# Reading an antibody interface with sigma-70 region 4

A lone histidine, with a lysine beside it, sits on a helix in region 4 of sigma-70 from Pseudonocardiaceae. This domain is our target, and the binder is an antibody Fv. Every structure here, and every gain, loss or unchanged result, is a computational estimate rather than a measurement.

Target: MTTAVRRLNPLTVEAALRGRRAYRDLLAPEAAEVLRILARRGDPLDQVAELLDVDPHKIAGRLTAARPR

Starting design: VH: EVQLLESGGGLVQPGGSLRLSCAASGFTFSLSEMSWVRQAPGKGLEWVSSIIDDSVTIYYADSVKGRFTISRDNSKNTLYLQMNSLRAEDTAVYYCARSESVGDKSDSDDIVWGQGTTVTVSS VL: QAVLTQPASLSASPGASASLTCTLRSGINVGSQKIYWYQQKPGSPPQYLLRYRSDSKKQQGSGVPSRFSGSKDASANAGILLISGLQSEDEADYYCMIVDGTSSVFGGGTKLTVL

Co-folded model of the target and the binder:
Amino acid sequence: MTTAVRRLNPLTVEAALRGRRAYRDLLAPEAAEVLRILARRGDPLDQVAELLDVDPHKIAGRLTAARPR
Amino acid sequence: EVQLLESGGGLVQPGGSLRLSCAASGFTFSLSEMSWVRQAPGKGLEWVSSIIDDSVTIYYADSVKGRFTISRDNSKNTLYLQMNSLRAEDTAVYYCARSESVGDKSDSDDIVWGQGTTVTVSS
Amino acid sequence: QAVLTQPASLSASPGASASLTCTLRSGINVGSQKIYWYQQKPGSPPQYLLRYRSDSKKQQGSGVPSRFSGSKDASANAGILLISGLQSEDEADYYCMIVDGTSSVFGGGTKLTVL
């Protein structure tokens, strides 16, 4: 039984960071990478939510978990 | 076809308890955010609670915190609302709603509402 | 101050347009908000109409006629639901909603009468 591995596409990550891809259109590893980058930049939740066209409550925990401590 | 059907409403005295259920079909329930919204007679819509697709991230309106508990059973495609310490102001039609889904799934992004179940809190 | 303010009622003629406003309180900028709109007819549950953040970030509900559209008025700090070509079946209550932090918040609703 062969398991397909869904891979992060760097072009999709870049498009999302530029506001060209909504959160709902990202693969799970792409969403994680986008949130990691935005969290490390210190972007506020509301700005991240607007950029990714997602309600803030859906990503608030994920964004906090990705912030450096 | 997406369907949401609420049940469990009824007449209860102040201080009593009720458990509402919402049977879901026609979409991937485990991947959806689910919510309860209520409407008092002749009044507007009031959000009550939401549970995210991870089944553990939960939000409540201040008016129900500590009294109401939202939960879900993904194996039964069912959303629940346990309502304790009921008050007259909790009298309303309670709607189940599927919120906007997330991630790389094929389900519709529409918000879907159930038909509602009526809760009356009266002495 | 309420988070979302909608006028209680609005009247418009068949065939005309109605512009329903949803004003956000000071401290919340409409420009960053995704605004949801719902229609409710007497005795029925609410029905999803659309959501609008911008012309490039919007979604029309399935089966919702294109004469329903969303927009914003930045100077009024308000979301707008525009209903063009009004029909008698458009007579209903209309609610806006946003997610404010971790809470979903509804406006008080506007009763639209088509005369």
């Amino acid at each position: 039984m062969t398991t397909a591995v869904r891979r992060l596409n760097p072009l999709t990550v870049e498009a999302a960071l530029r506001g060209r891809r909504a959160y709902r259109d990202l693969l799970a590893p792409e969403a994680a990478e986008v949130l990691r980058i935005l969290a490390r930049r210190g972007d506020p939740l509301d700005q991240v939510a607007e950029l990714l066209d997602v309600d803030p409550h859906k990503i608030a925990g994920r964004l906090t978990a990705a912030r450096p401590r | 076809e997406v369907q949401l059907l609420e049940s469990g409403g009824g007449l209860v005295q102040p201080g009593g308890s009720l458990r509402l259920s919402c049977a879901a079909s026609g979409f991937t329930f485990s991947l959806s955010e689910m919510s309860w919204v209520r409407q008092a007679p002749g009044k507007g819509l009031e959000w009550v609670s939401s549970i995210i697709d991870d089944s553990v991230t939960i939000y409540y309106a201040d008016s129900v915190k500590g009294r109401f508990t939202i939960s879900r059973d993904n194996s039964k495609n069912t959303l629940y609302l346990q309502m304790n310490s009921l008050r007259a102001e909790d009298t309303a039609v309670y709607y189940c709603a599927r919120s906007e889904s997330v991630g790389d799934k094929s389900d519709s992004d529409d918000i879907v509402w159930g038909q509602g179940t009526t809760v009356t809190v009266s002495s | 101050q309420a988070v979302l303010t909608q006028p209680a009622s609005l009247s418009a003629s068949p065939g005309a347009s109605a512009s329903l406003t949803c004003t956000l309180r000071s401290g919340i900028n409409v420009g960053s908000q995704k605004i949801y709109w719902y229609q409710q007819k007497p005795g029925s549950p609410p029905q999803y109409l659309l959501r609008y953040r911008s012309d490039s970030k919007k979604q029309q509900g399935s089966g919702v006629p294109s004469r329903f559209s969303g927009s914003k008025d930045a100077s009024a700090n308000a979301g707008i639901l525009l209903i063009s070509g009004l029909q008698s079946e458009d007579e209903a209550d209309y609610y806006c909603m946003i997610v404010d932090g971790t809470s979903s918040v509804f406006g008080g609703g506007t009763k639209l009468t088509v005369l």

The prefixes H: and L: mark the binder's heavy and light chains, numbered sequentially rather than by an antibody convention. Unprefixed residues, such as histidine H57 and lysine K58, belong to the target.

## 1. Heavy position 99

What does an acid in CDR-H3 do, as in H:S99->D? The modelled interface improves greatly, and this candidate becomes the running best. Serine has no stable partner, whereas aspartate forms a salt bridge with K58, which apparently outweighs its closeness to the acidic D55. Nearby, H:E100 settles against R24, and H:G103 gains a backbone hydrogen bond to it.

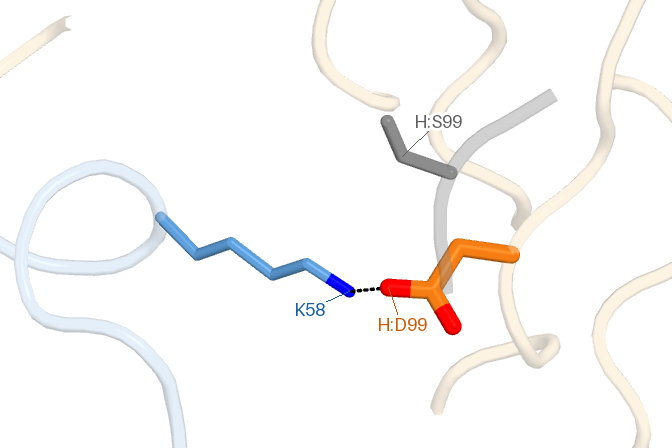
H:S99->D beside K58, with the old side chain gray, the new one orange and the target blue. Dashes in these pictures mark polar contacts in a single prediction; the text follows the consensus of the predictions, so the two can differ.

## 2. Heavy position 100

What if H:E100->K reverses the charge next door? The candidate ranks better and is carried forward. A salt bridge to R24 is lost, but lysine still lies against that arginine and hydrogen-bonds to its backbone. The loop also adds packing from H:S101 to K58 and from H:V102 to A28, plus a backbone bond between H:G103 and L26. This broader fit may repay the lost bridge.

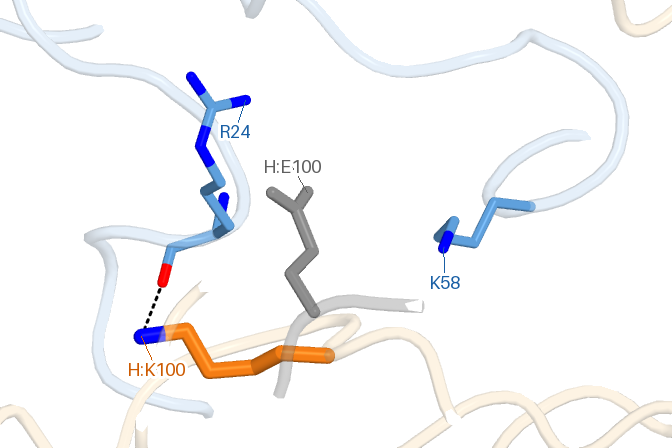
H:E100->K with R24 and K58.

## 3. Light position 58

Does L:K58->T, removing a charge from CDR-L2, matter? The ranking hardly moves, so the running best stands. The binder's lysine only grazes R24 and D53, and threonine grazes only R24, suggesting there is little to lose.

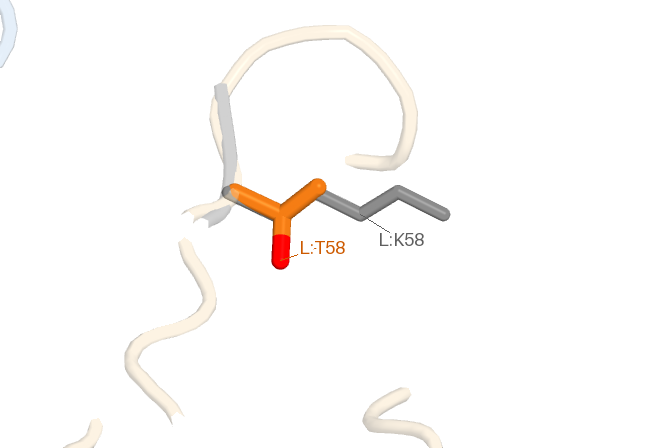
L:K58->T, with no target residue near enough to draw.

## 4. Heavy position 101

What happens when H:S101->A removes a hydroxyl from CDR-H3? Predicted binding is essentially unchanged, and serine stays. Both side chains rest against K58, so the hydroxyl seems dispensable.

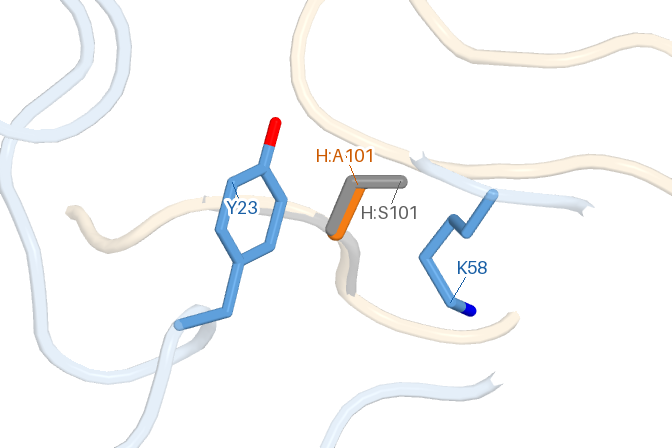
H:S101->A with Y23 and K58.

## 5. Heavy position 101

And a longer polar side chain, H:S101->Q? This ranks about level and is not kept. Glutamine preserves the contact with K58, and its backbone bonds to that of R24, without evident benefit.

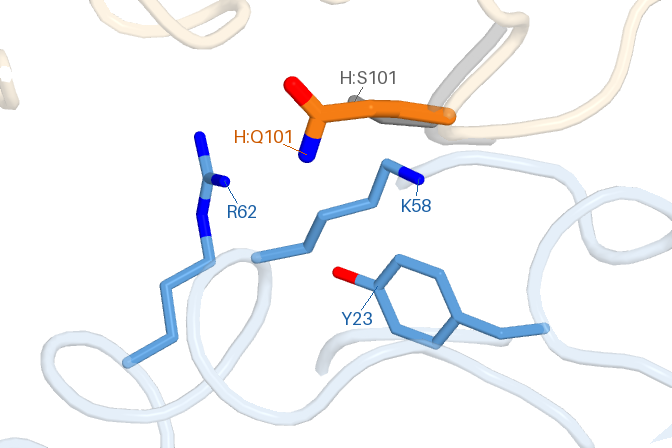
H:S101->Q with Y23, K58 and R62.

## 6. Heavy positions 52 and 53, light position 34

How does H:I52->L/H:D53->E/L:K34->I fare? It is a better predicted binder, and all three replacements enter the running best. The conservative CDR-H2 changes retain their roles, with H:L52 against K58 and H:E53 bridging to R62.

In CDR-L1, isoleucine gives up lysine's salt bridge and hydrogen bond with D53, but meets the nonpolar V54 and removes a positive charge near R24. L:R53 also gains hydrogen bonds to the backbone of A49 and V54. Less repulsion and added packing plausibly help, though no single replacement can take the credit.

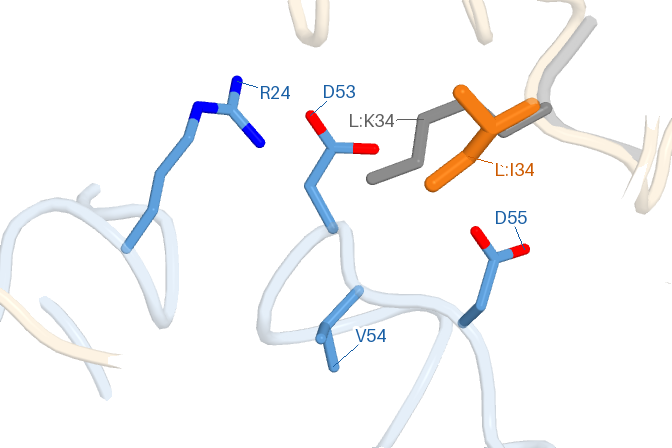
L:K34->I with R24, D53, V54 and D55.

## 7. Heavy positions 33 and 105, light position 34

What about the larger side chains of H:E33->R/H:K105->W/L:I34->Y? The candidate ranks far worse and is dropped. It cannot be placed reliably on the target, so its contacts are unknown. In the running best, H:E33 engages H57 and K58, L:I34 meets V54, and H:K105 has no regular partner. Repulsion from K58 or crowding near V54 is conceivable, but the effects cannot be separated.

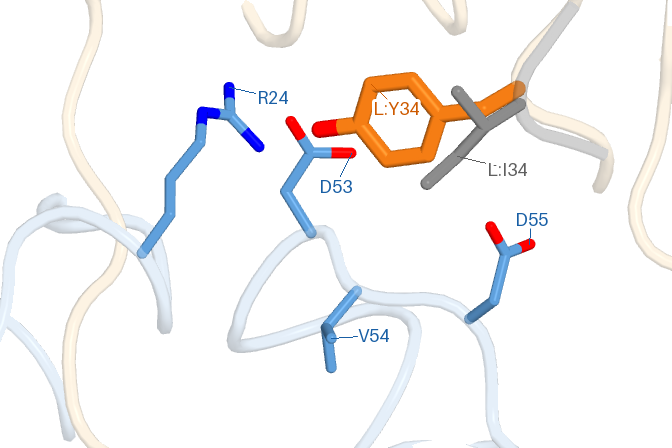
L:I34->Y laid onto the earlier design's pose, with R24, D53, V54 and D55.

## 8. Heavy position 33

How does H:E33->Y alone affect CDR-H1? The modelled interface holds about steady, and glutamate remains. Tyrosine loses the salt bridge to K58 but keeps a hydrogen bond to H57 and lies against both residues. Packing may substitute for charge pairing here.

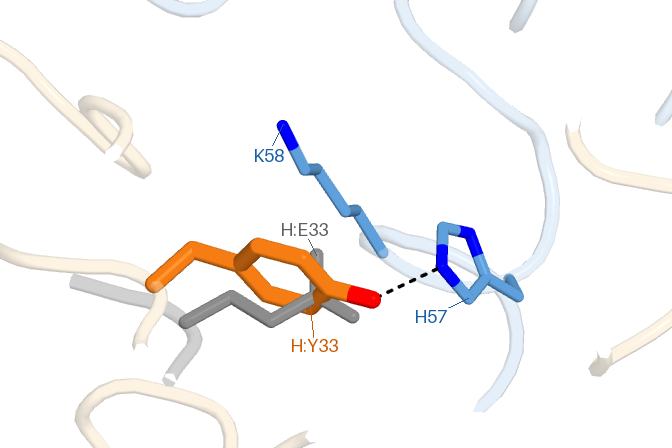
H:E33->Y with H57 and K58.

## 9. Heavy position 59

Does a smaller ring in CDR-H2, H:Y59->H, make a difference? The candidate ranks much the same and is set aside. Tyrosine leans on H57 and bonds to its backbone, while histidine makes no lasting contact. The contacts do not explain why that loss is tolerated.

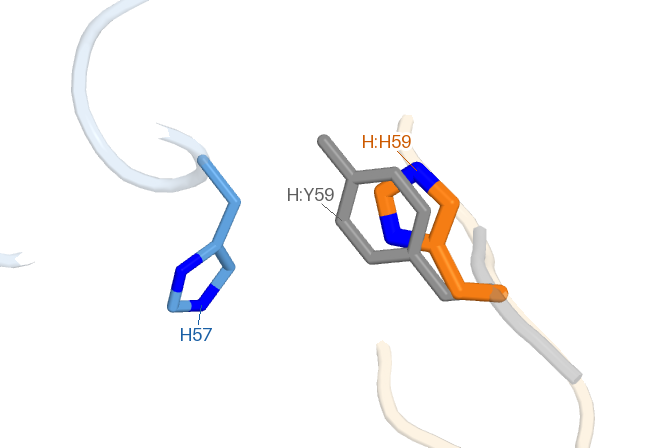
H:Y59->H with H57.

## 10. Heavy position 103

What follows when H:G103->V gives this CDR-H3 glycine a side chain? Predicted binding changes little, so glycine stays. Valine adds packing along D25, L26 and L27 and keeps the backbone bond to L26, but loses the one to R24. Gain and loss may cancel.

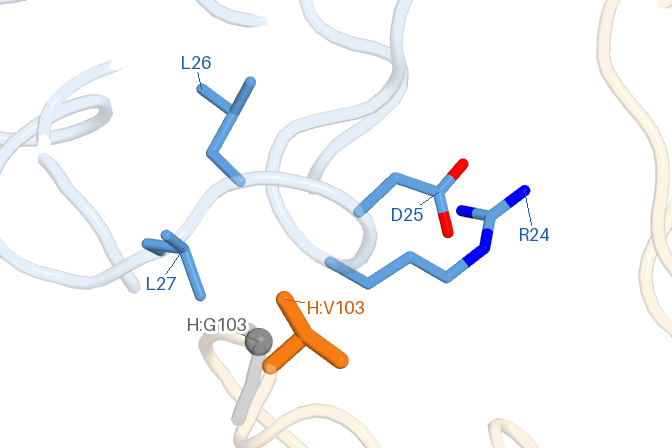
H:G103->V with R24, D25, L26 and L27.

## 11. Heavy position 99

What does the charge reversal H:D99->K bring? It is predicted to impair binding, and aspartate is retained. Lysine trades the salt bridge with K58 for one with D55. Elsewhere, H:S101 gains a hydrogen bond to K58, and H:K105 approaches the similarly charged R21. Since aspartate outranks both serine and lysine, pairing with K58 seems the better use of this position.

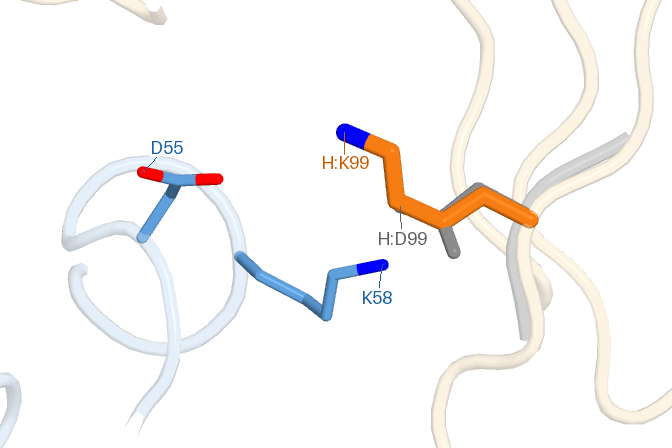
H:D99->K with D55 and K58.

## 12. Heavy position 101

How does the branched, nonpolar replacement H:S101->I compare? It roughly ties with the running best and is not adopted. Serine now only brushes Y23, R24 and K58. Isoleucine makes fuller contact with Y23 and K58, yet that extra packing brings no clear advantage.

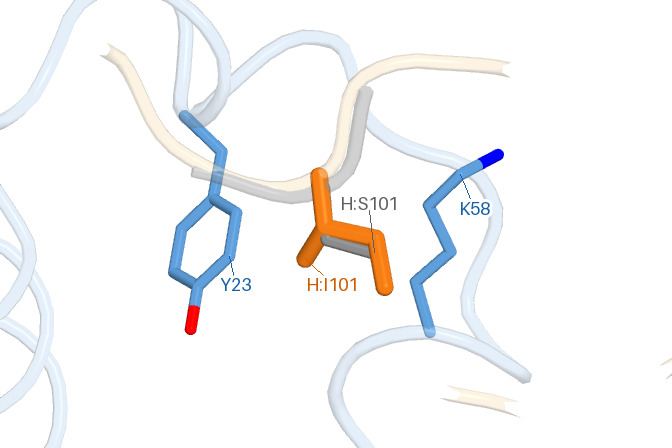
H:S101->I with Y23 and K58.

## 13. Heavy positions 104 and 109, light position 102

What if shapes stay similar while polarity changes, in H:D104->N/H:D109->N/L:T102->V? The predicted effect is neutral, and none is kept. H:N109 stays against R24 and turns a like-charge encounter with D25 into a hydrogen bond, which looks favorable but does not lift the trio. Before and after, heavy position 104 merely skims L27, as light position 102 does H57.

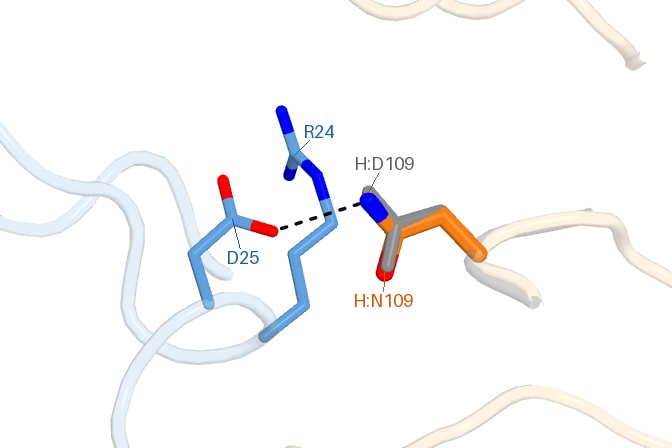
H:D109->N with R24 and D25.

## 14. Heavy positions 31, 53 and 101

Where does H:L31->V/H:E53->R/H:S101->D land, altering all three heavy loops? It ranks alongside the running best, which stays. Arginine replaces the salt bridge to R62 with a like-charge approach, but hydrogen-bonds to Y23, perhaps in compensation. Valine loses a faint touch on A28, and aspartate remains as marginal as serine.

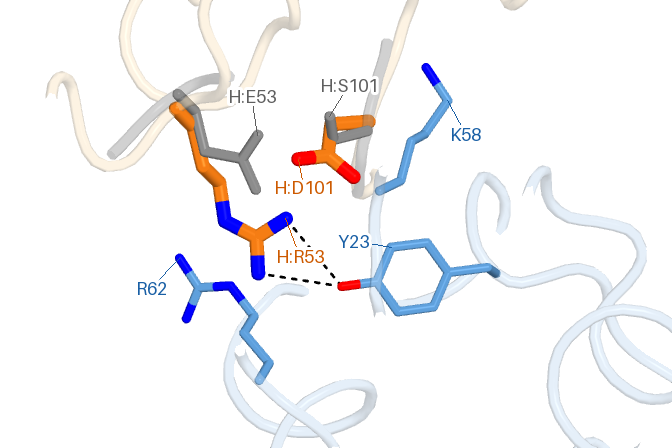
H:E53->R/H:S101->D with Y23, K58 and R62.

## 15. Heavy positions 55 and 105, light position 33

What comes of H:S55->G/H:K105->P/L:Q33->K? The modelled interface is about as good as before, and the replacements are not carried forward. None of the original residues has a steady partner, and only proline gains one, L27. Meanwhile H:G103 loses its backbone bond to R24, possibly offsetting that packing.

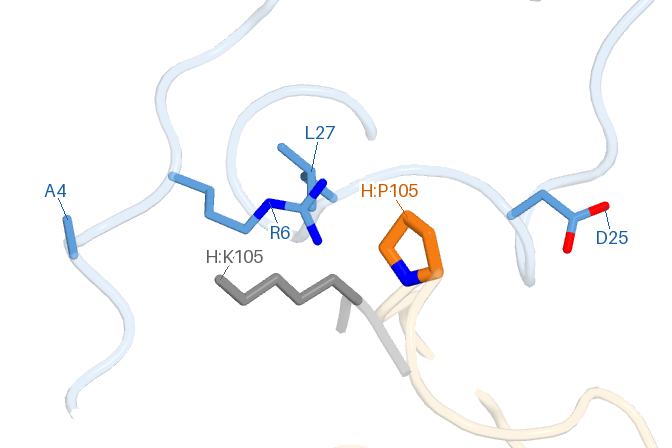
H:K105->P with A4, R6, D25 and L27.

## What does this target want?

The overall best is candidate 6, a far better predicted binder than the start, with a confidently modelled interface. It carries H:I52->L/H:D53->E/H:S99->D/H:E100->K/L:K34->I.

Final design: VH: EVQLLESGGGLVQPGGSLRLSCAASGFTFSLSEMSWVRQAPGKGLEWVSSILEDSVTIYYADSVKGRFTISRDNSKNTLYLQMNSLRAEDTAVYYCARDKSVGDKSDSDDIVWGQGTTVTVSS VL: QAVLTQPASLSASPGASASLTCTLRSGINVGSQIIYWYQQKPGSPPQYLLRYRSDSKKQQGSGVPSRFSGSKDASANAGILLISGLQSEDEADYYCMIVDGTSSVFGGGTKLTVL

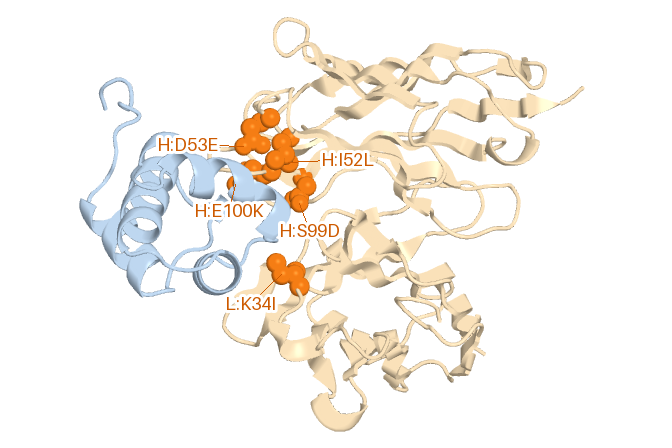
The final complex, with the target pale blue, the binder pale orange and side chains that differ from the start as orange spheres.

The predictions most clearly favor an acid at heavy position 99, facing K58, and lysine over glutamate at 100, where CDR-H3 follows the target backbone around R24 and L26. As a group, they favor nonpolar H:L52 and L:I34 against K58 and V54, with acidic H:E53 near R62.

At heavy position 33, either glutamate or tyrosine supplies a hydrogen bond to H57. L:Y36, L:R53 and L:K57 offer hydrogen-bond donors and positive charge to the acidic stretch from E50 to D55, although no candidate tests them.

Extra bulk at heavy positions 101 and 103 earns no clear predicted gain. The predictions argue against serine or lysine at heavy position 99, and against combining H:R33, H:W105 and L:Y34.